# Minibinder mutations at the surface of L-2,4-diaminobutyric acid acetyltransferase

Target, L-2,4-diaminobutyric acid acetyltransferase from Gammaproteobacteria: MKIRRPRAADGARVWHLVENSGVLDRNSAYVYLLLCSHFSDTCAIAEQDDQLLGFVTGYRLPERPQTWFVWQVGVSARARGRGLGKRLLHAVLNRHDDLNTIEATVSPSNRASRALFGSIARELHAPLRESDGFESHLFPAAHEDEPALRIGPFSARPTQDRPAGVALPRRQLI

Starting design, a 76-residue minibinder with three helices: MKSNEEVIKDIYDFLYLIFQYMISPDMSDEELEELYEAFREELEKEAENEEQRELVEELMEEFREMVEEFLEENRQ

Folding the sequences together gives this model.
Amino acid sequence: MKIRRPRAADGARVWHLVENSGVLDRNSAYVYLLLCSHFSDTCAIAEQDDQLLGFVTGYRLPERPQTWFVWQVGVSARARGRGLGKRLLHAVLNRHDDLNTIEATVSPSNRASRALFGSIARELHAPLRESDGFESHLFPAAHEDEPALRIGPFSARPTQDRPAGVALPRRQLI
Amino acid sequence: MKSNEEVIKDIYDFLYLIFQYMISPDMSDEELEELYEAFREELEKEAENEEQRELVEELMEEFREMVEEFLEENRQ
């Protein structure tokens, strides 16, 4: 299995993974073309034997470029039990020494994504904070709130051999 | 009020996604236990009666067994 920067040609495969997920918000295929080309440096894909197993899309906030905004993380059911959600996030973080904050918006009902970001915050020894994000009234149709999760600030990337779970109590993540 | 069938489906959907995104052979037993406890706490908040809390406990134990079997096969 290989984790790398996407290219524009990968956009269609990312779109198909989202369409087939049943849990990820759908977007036009064009969005994934833009993310995989213009923002490839802050995205990653995982593939094996020409099959897409997972991806992460995101970008640096224009006014806070040390903050990585994570748009979506997707993992194929075929790739279960490989820790791929966390591996994809770390692939982008390890690429960029100057990133010190992660942000995402995660609906309250999306417990899996909340668990994923909570785990990353613990590994980074960083505070996890929630704020209003995109409230439901901002959406043109019925939509639950999209609170913002902010992880950070964190220091230079910890080593891969970090002591497991000792530095951050679970309660700080929730 | 959610039915027991709806609660069971919601629990399976959540646990399946956790297996898909987060579970890894590289996780320590301590990391796994912290993860299980956090999931149990989160799912128990959504249980609306004692029967549903028992369902949460039952399904969490089934999930733990499934993960332990998977890890035995993939750590060797």
């Amino acid at each position: 299995m290989k984790i790398r920067r996407p290219r524009a040609a990968d956009g269609a495969r990312v779109w198909h993974l989202v369409e087939n997920s049943g849990v990820l918000d759908r977007n036009s295929a064009y969005v994934y073309l833009l993310l995989c080309s213009h923002f490839s440096d802050t995205c990653a894909i995982a593939e094996q034997d020409d099959q897409l197993l997972g991806f992460v899309t995101g970008y640096r906030l224009p006014e806070r470029p040390q903050t990585w905004f994570v748009w979506q993380v997707g993992v194929s059911a075929r790739a279960r039990g490989r820790g791929l959600g966390k591996r994809l996030l770390h692939a982008v973080l390890n690429r960029h020494d100057d990133l010190n904050t992660i942000e995402a918006t995660v609906s309250p009902s999306n417990r899996a994504s909340r668990a994923l970001f909570g785990s990353i915050a613990r590994e980074l020894h960083a505070p996890l904070r929630e704020s209003d994000g995109f409230e439901s009234h901002l959406f043109p149709a019925a939509h639950e709130d999209e609170p913002a999760l902010r992880i950070g600030p964190f220091s230079a990337r910890p080593t891969q051999d970090r002591p497991a779970g000792v530095a951050l109590p679970r309660r700080q993540l929730i | 009020m959610k039915s027991n069938e709806e609660v069971i489906k919601d629990i399976y959907d959540f646990l399946y996604l956790i297996f898909q995104y987060m579970i890894s052979p590289d996780m320590s037993d301590e990391e796994l236990e912290e993860l299980y406890e956090a999931f149990r706490e989160e799912l128990e908040k959504e249980a609306e009666n004692e029967e549903q809390r028992e369902l949460v406990e039952e399904l969490m134990e089934e999930f733990r067994e499934m993960v332990e079997e998977f890890l035995e096969e993939n750590r060797q």

The site on the target includes a strand (Val73 to Val75), the loop that follows it (Ser76 to Gly83), the start of the next helix, and a helical face running from Arg111 to Arg122. The binder meets it mainly with helix 1 and the adjoining loop, while helices 2 and 3 touch the edges.

All structures and outcomes described here are computational predictions, and none is an experimental measurement. Each round mutates the binder and compares the variant with the parent sequence, meaning the best design up to that point.

## The Gly81 loop and the Val75 strand

Round 1 tests Phe19→Asp. Phe19, in helix 1, rests against target Gly81, and their backbones share a hydrogen bond. The mutation is predicted to be severely damaging. The variant cannot be placed reliably on the target. Glycine leaves its backbone open to a flat ring, and a small, charged aspartate is probably a poor substitute for that cover.

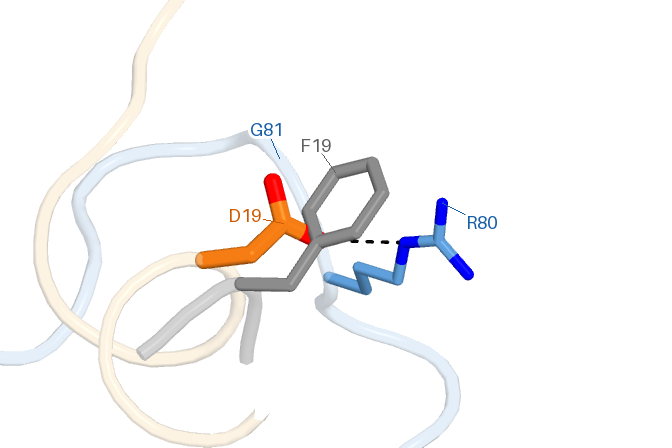
Phe19→Asp near target Arg80 and Gly81, with the old side chain in gray, the new one in orange and target residues in blue. Each close-up shows one of several predicted models, with close polar atoms joined by dashes; the text follows the consensus of the predictions, so the two can differ.

Round 2 combines Ile23→Phe/Glu34→Met. Ile23, in the loop after helix 1, makes main-chain hydrogen bonds with target Arg82 and Gly83, while Glu34 only grazes target Arg122. This variant comes out far behind in the prediction, and its binding mode is uncertain. A bulkier ring could disturb the backbone pairing, but the two mutations cannot be judged separately.

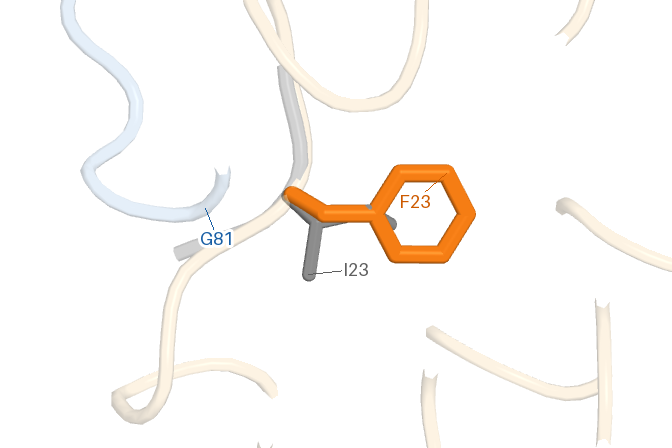
Ile23→Phe near target Gly81.

Round 3 introduces Tyr21→Val/Phe70→Thr. Tyr21 lies along target Val73, Gly74 and Val75, hydrogen bonding to the backbones of both valines, and its own backbone pairs with target Gly85. Phe70, in helix 3, leans on target Gly81. The variant is expected to be a weaker binder. No dependable complex emerges, and the loss of either aromatic ring could be responsible.

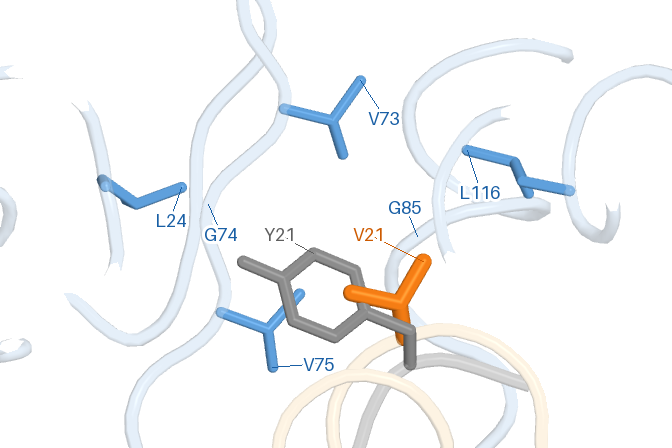
Tyr21→Val with target Leu24, Val73 to Val75, Gly85 and Leu116.

In round 4 the mutations are Tyr16→Asn/Tyr21→Thr. Tyr16 brushes target Ala77, and Tyr21 holds the strand as before. The pair is predicted to bind more weakly. Asn16 has no persistent partner. Thr21 retains contact with target Val75 and the Gly85 backbone but loses the hydrogen bonds to the strand. Its short reach is a likely cause, although position 16 may contribute.

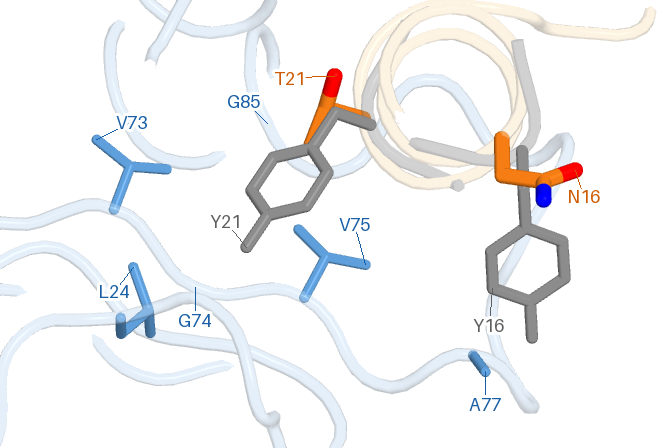
Tyr16→Asn/Tyr21→Thr with target Val73 to Val75, Ala77 and Gly85.

## Ala112 and the Arg82–Arg87 segment

Round 5 examines Leu17→Met. Leu17, in helix 1, sits against target Ala112. The change is predicted to be damaging, and the model finds no convincing placement for the variant. Methionine is also hydrophobic, so the result hints that the branched shape of leucine matters here.

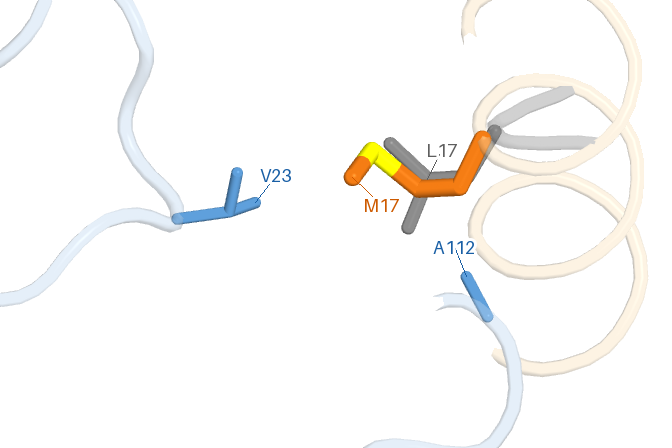
Leu17→Met beside target Val23 and Ala112.

Round 6 makes the mutation Ser24→Asp in the binder loop, where the serine has only slight contact with target Gly81, Arg82 and Gly83. The variant is predicted to bind more tightly and becomes the parent sequence. Asp24 settles against target Arg82 and Gly83 and forms a salt bridge with Arg87. Elsewhere, binder Phe14, Gln20 and Ile23 gain contact with target Ala115, Arg80 and Gly81, respectively. A negative charge probably suits this arginine-rich stretch.

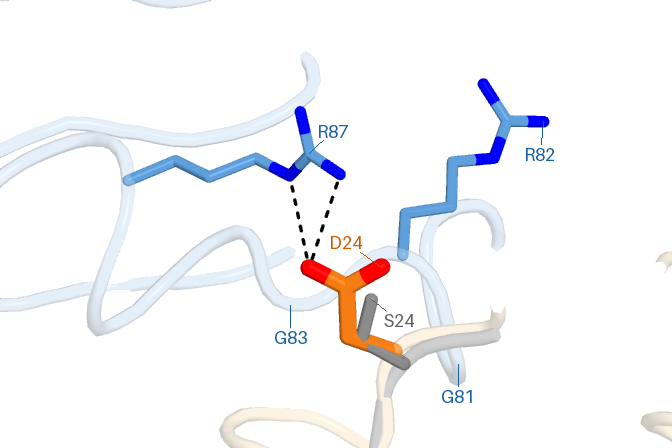
Ser24→Asp with target Gly81, Arg82, Gly83 and Arg87.

## Along the Val73–Val75 strand

Round 7 tests Tyr21→Trp, replacing the residue that lies on the target strand and hydrogen bonds to its backbone. The mutation is predicted to be tolerated, with no clear gain, so the parent sequence stays. Trp21 gives up the strand hydrogen bonds but touches target Val75, Gly85, Ala112, Ser113 and Leu116, and its backbone pairs with Gly85 and Lys86. Broader packing seems to offset the lost polar contacts.

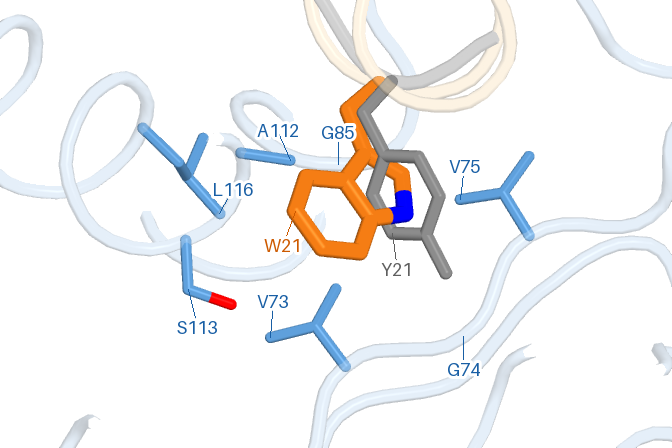
Tyr21→Trp among target Val73 to Val75, Gly85, Ala112, Ser113 and Leu116.

Round 8 turns to Gln20→Ala. Gln20 hydrogen bonds to the backbone of target Val75 and lies against Val75, Ser76, Ala77 and Arg80. The alanine variant comes out behind in the prediction. Ala20 reaches only Val75, and binder Tyr21 loses its own hydrogen bond to that residue while gaining contact with target Ala112 and Leu116. The glutamine may therefore both grip the strand and help position its neighbor.

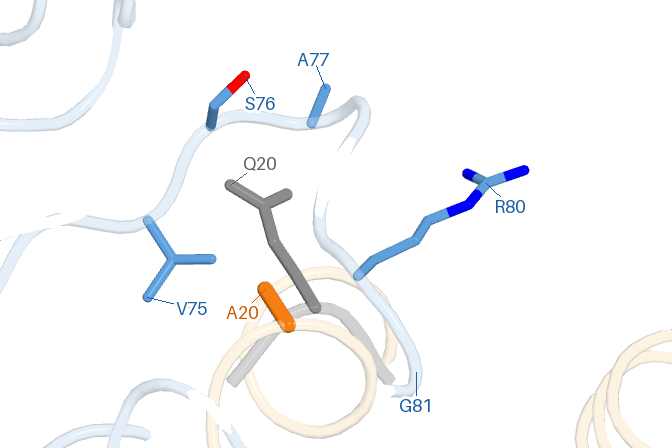
Gln20→Ala with target Val75, Ser76, Ala77, Arg80 and Gly81.

## Around Arg111 and Arg80

The mutation in round 9 is Glu42→Leu, in helix 2, where the glutamate makes only glancing contact with target Arg111. The variant is expected to be a much weaker binder and has no well-defined position on the target. So light a contact does not explain the size of the effect, though losing a negative charge near the arginine may play a part.

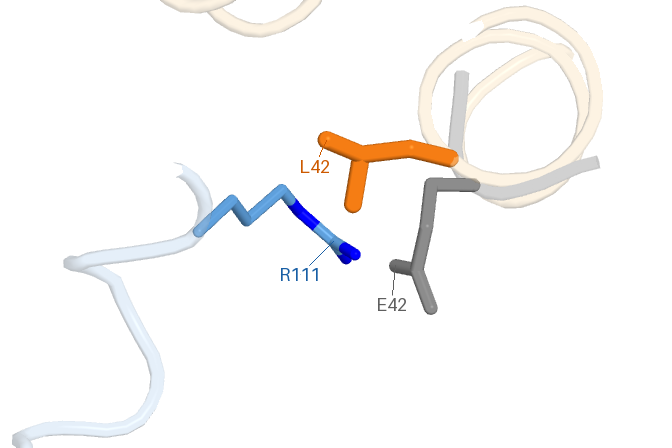
Glu42→Leu near target Arg111, with the variant superimposed on the earlier design's pose.

Round 10 pairs Glu46→Asp/Met66→Glu. Glu46 lies against target Arg111 and forms a salt bridge with it, whereas Met66, in helix 3, has no lasting target contact. Together they are predicted to be advantageous, and both enter the parent sequence. Asp46 keeps the salt bridge with less packing, and Glu66 makes a new one with target Arg80. The added charge pair is a plausible source of the gain, but neither mutation is tested alone.

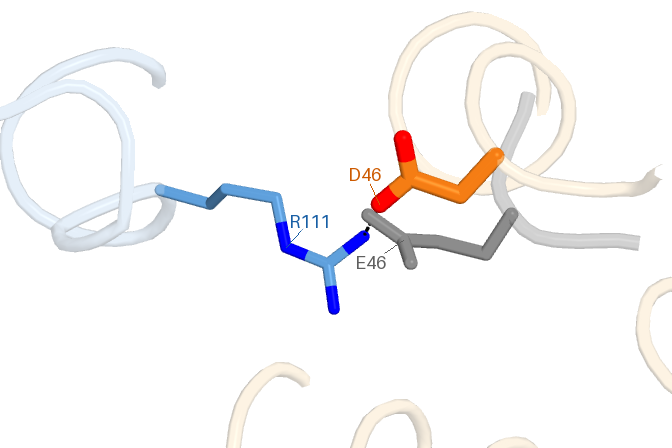
Glu46→Asp beside target Arg111.

## The Leu116 face and the Gly81 loop

Round 11 introduces Met22→Ile at the end of helix 1. Met22 rests on target Ala115 and Leu116. Weaker binding is predicted. Ile22 keeps both partners and also touches target Lys86, while binder Gln20 loses contact with target Arg80. The contacts offer little explanation, but a stiffer, β-branched side chain may fit less comfortably.

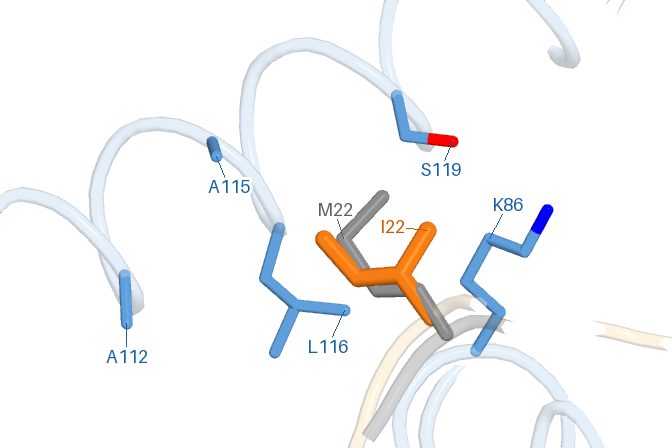
Met22→Ile with target Lys86, Ala112, Ala115, Leu116 and Ser119.

Round 12 tests Phe70→Tyr, at the helix 3 position that leans on target Gly81. This variant comes out ahead in the prediction and takes over as the parent sequence. Tyr70 preserves the ring contact and adds hydrogen bonds to the backbone of target Arg80 and Gly81. The hydroxyl apparently satisfies exposed polar groups in the loop at no cost in packing.

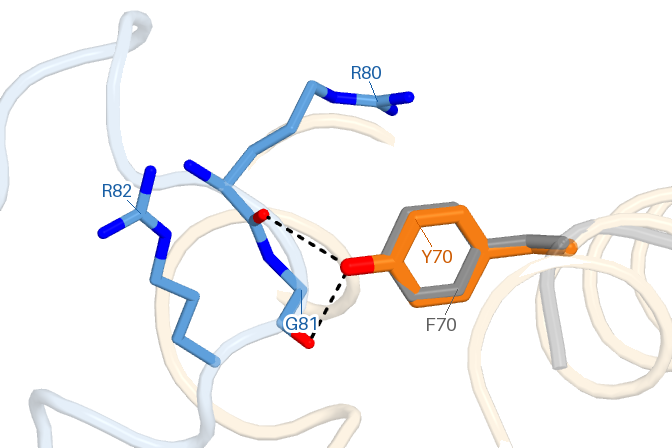
Phe70→Tyr beside target Arg80, Gly81 and Arg82.

## The strand and the Arg111–Arg122 helix

Round 13 combines Tyr21→Leu/Ala38→Glu. Tyr21 still binds along the target strand, and Ala38, in helix 2, just reaches target Arg122. The combination is predicted to be damaging. Glu38 forms a salt bridge with Arg122, and Leu21 touches target Val75 and Ala112 and keeps the Gly85 backbone bond. However, the hydrogen bonds from position 21 to the strand are gone, as is the contact of binder Gln20 with target Arg80. Leucine probably offers neither the hydroxyl of tyrosine nor the breadth of tryptophan, though the paired mutation leaves this uncertain.

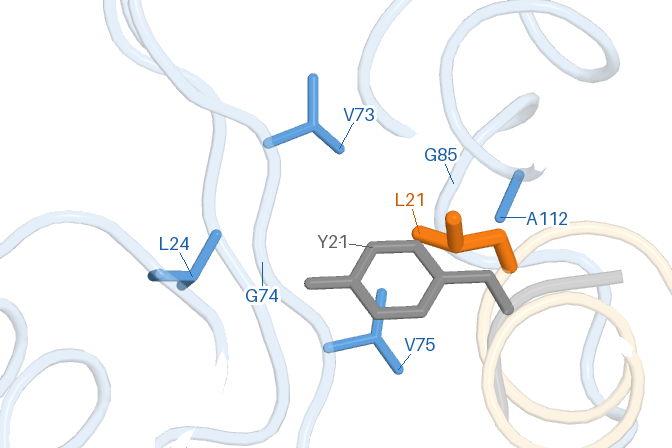
Tyr21→Leu with target Leu24, Val73 to Val75, Gly85 and Ala112.

Round 14 applies Leu17→Gln/Glu42→Ser. Leu17 sits on target Ala112, and in the current parent sequence Glu42 engages target Arg111 through a salt bridge and a backbone hydrogen bond. The variant is predicted to bind far more weakly. Gln17 still meets Ala112, but Ser42 scarcely reaches Arg111, and binder Phe14 loses target Ala115. Both a polar group at a hydrophobic contact and the missing salt bridge could contribute.

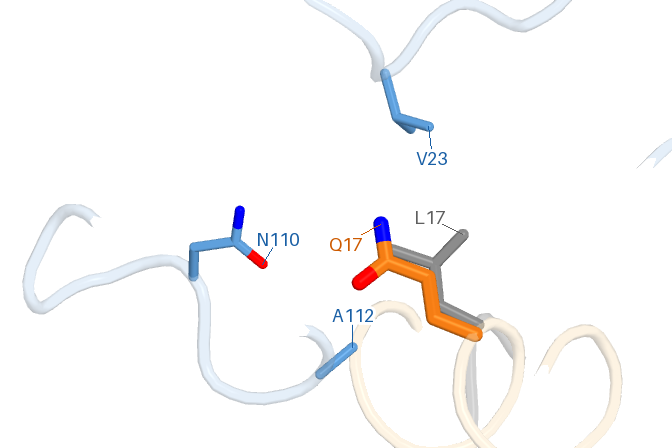
Leu17→Gln near target Val23, Asn110 and Ala112.

Round 15 tests Leu17→Ala alone, shortening the side chain that covers target Ala112. It comes out far behind in the prediction. Ala17 makes only marginal contact there, which suggests that a methyl group leaves unfilled the space that leucine occupies.

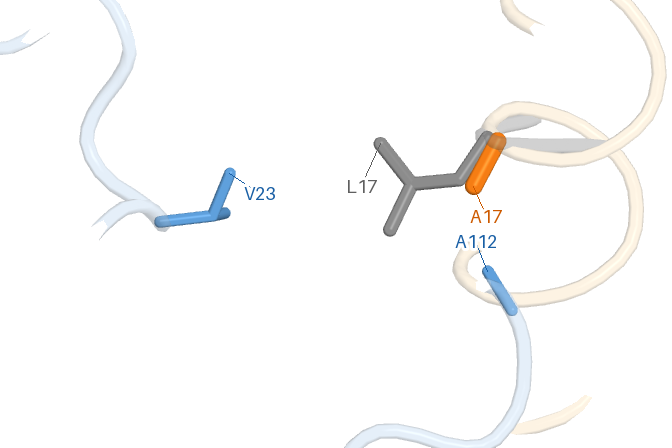
Leu17→Ala near target Val23 and Ala112.

Round 16 uses Leu17→Gln/Lys45→Glu. Leu17 contacts target Ala112, while Lys45, in helix 2, has no consistent partner on the target. The prediction is for a much weaker binder. Gln17 remains against Ala112 and Glu45 stays unengaged, but binder Phe14 loses target Ala115 and binder Glu42 loses its backbone hydrogen bond to target Arg111. Gln17 is shared with round 14 and is the likelier cause, although it is never tested by itself.

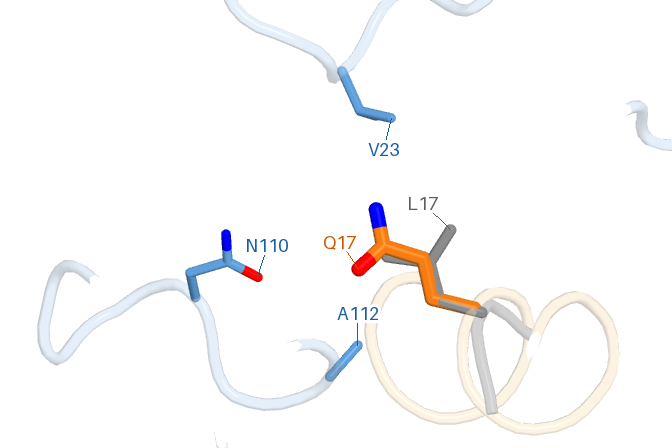
Leu17→Gln with target Val23, Asn110 and Ala112.

## The resulting design and what the target favors

The best design is the round 12 variant, carrying Ser24→Asp/Glu46→Asp/Met66→Glu/Phe70→Tyr. It is predicted to bind far more tightly than the starting design, and its interface is modelled with confidence.

Its sequence: MKSNEEVIKDIYDFLYLIFQYMIDPDMSDEELEELYEAFREELEKDAENEEQRELVEELMEEFREEVEEYLEENRQ

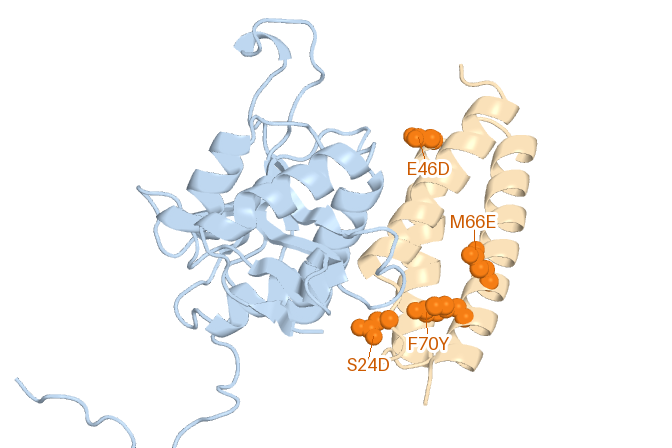
The whole final complex, with the target in pale blue, the binder in pale orange and side chains that differ from the start as orange spheres.

The predictions favor a hydrophobic center built on binder helix 1. Leu17 is preferred against target Ala112, with Phe14 and Ile18 alongside, and Met22 over target Ala115 and Leu116. Binder position 21 favors a large aromatic residue, either tyrosine bonded to the strand backbone or tryptophan packed more widely, and position 20 favors the reach and hydrogen bonding of glutamine. Target Gly81 is well covered by binder Phe19 and Tyr70, while the backbone of binder Ile23 pairs with target Arg82 and Gly83.

Around this center, the predictions favor acidic binder residues facing the target's arginines: Asp24 and the unmutated Asp26 at Arg87, Glu42 and Asp46 at Arg111, and Glu66 at Arg80. They argue against a smaller, polar or unbranched residue at binder position 17, aspartate at 19, alanine at 20, isoleucine at 22 and loss of the acid at 42. Non-aromatic residues at 21 also fare poorly, though only in paired mutations, and an added salt bridge at the edge does not rescue one such variant.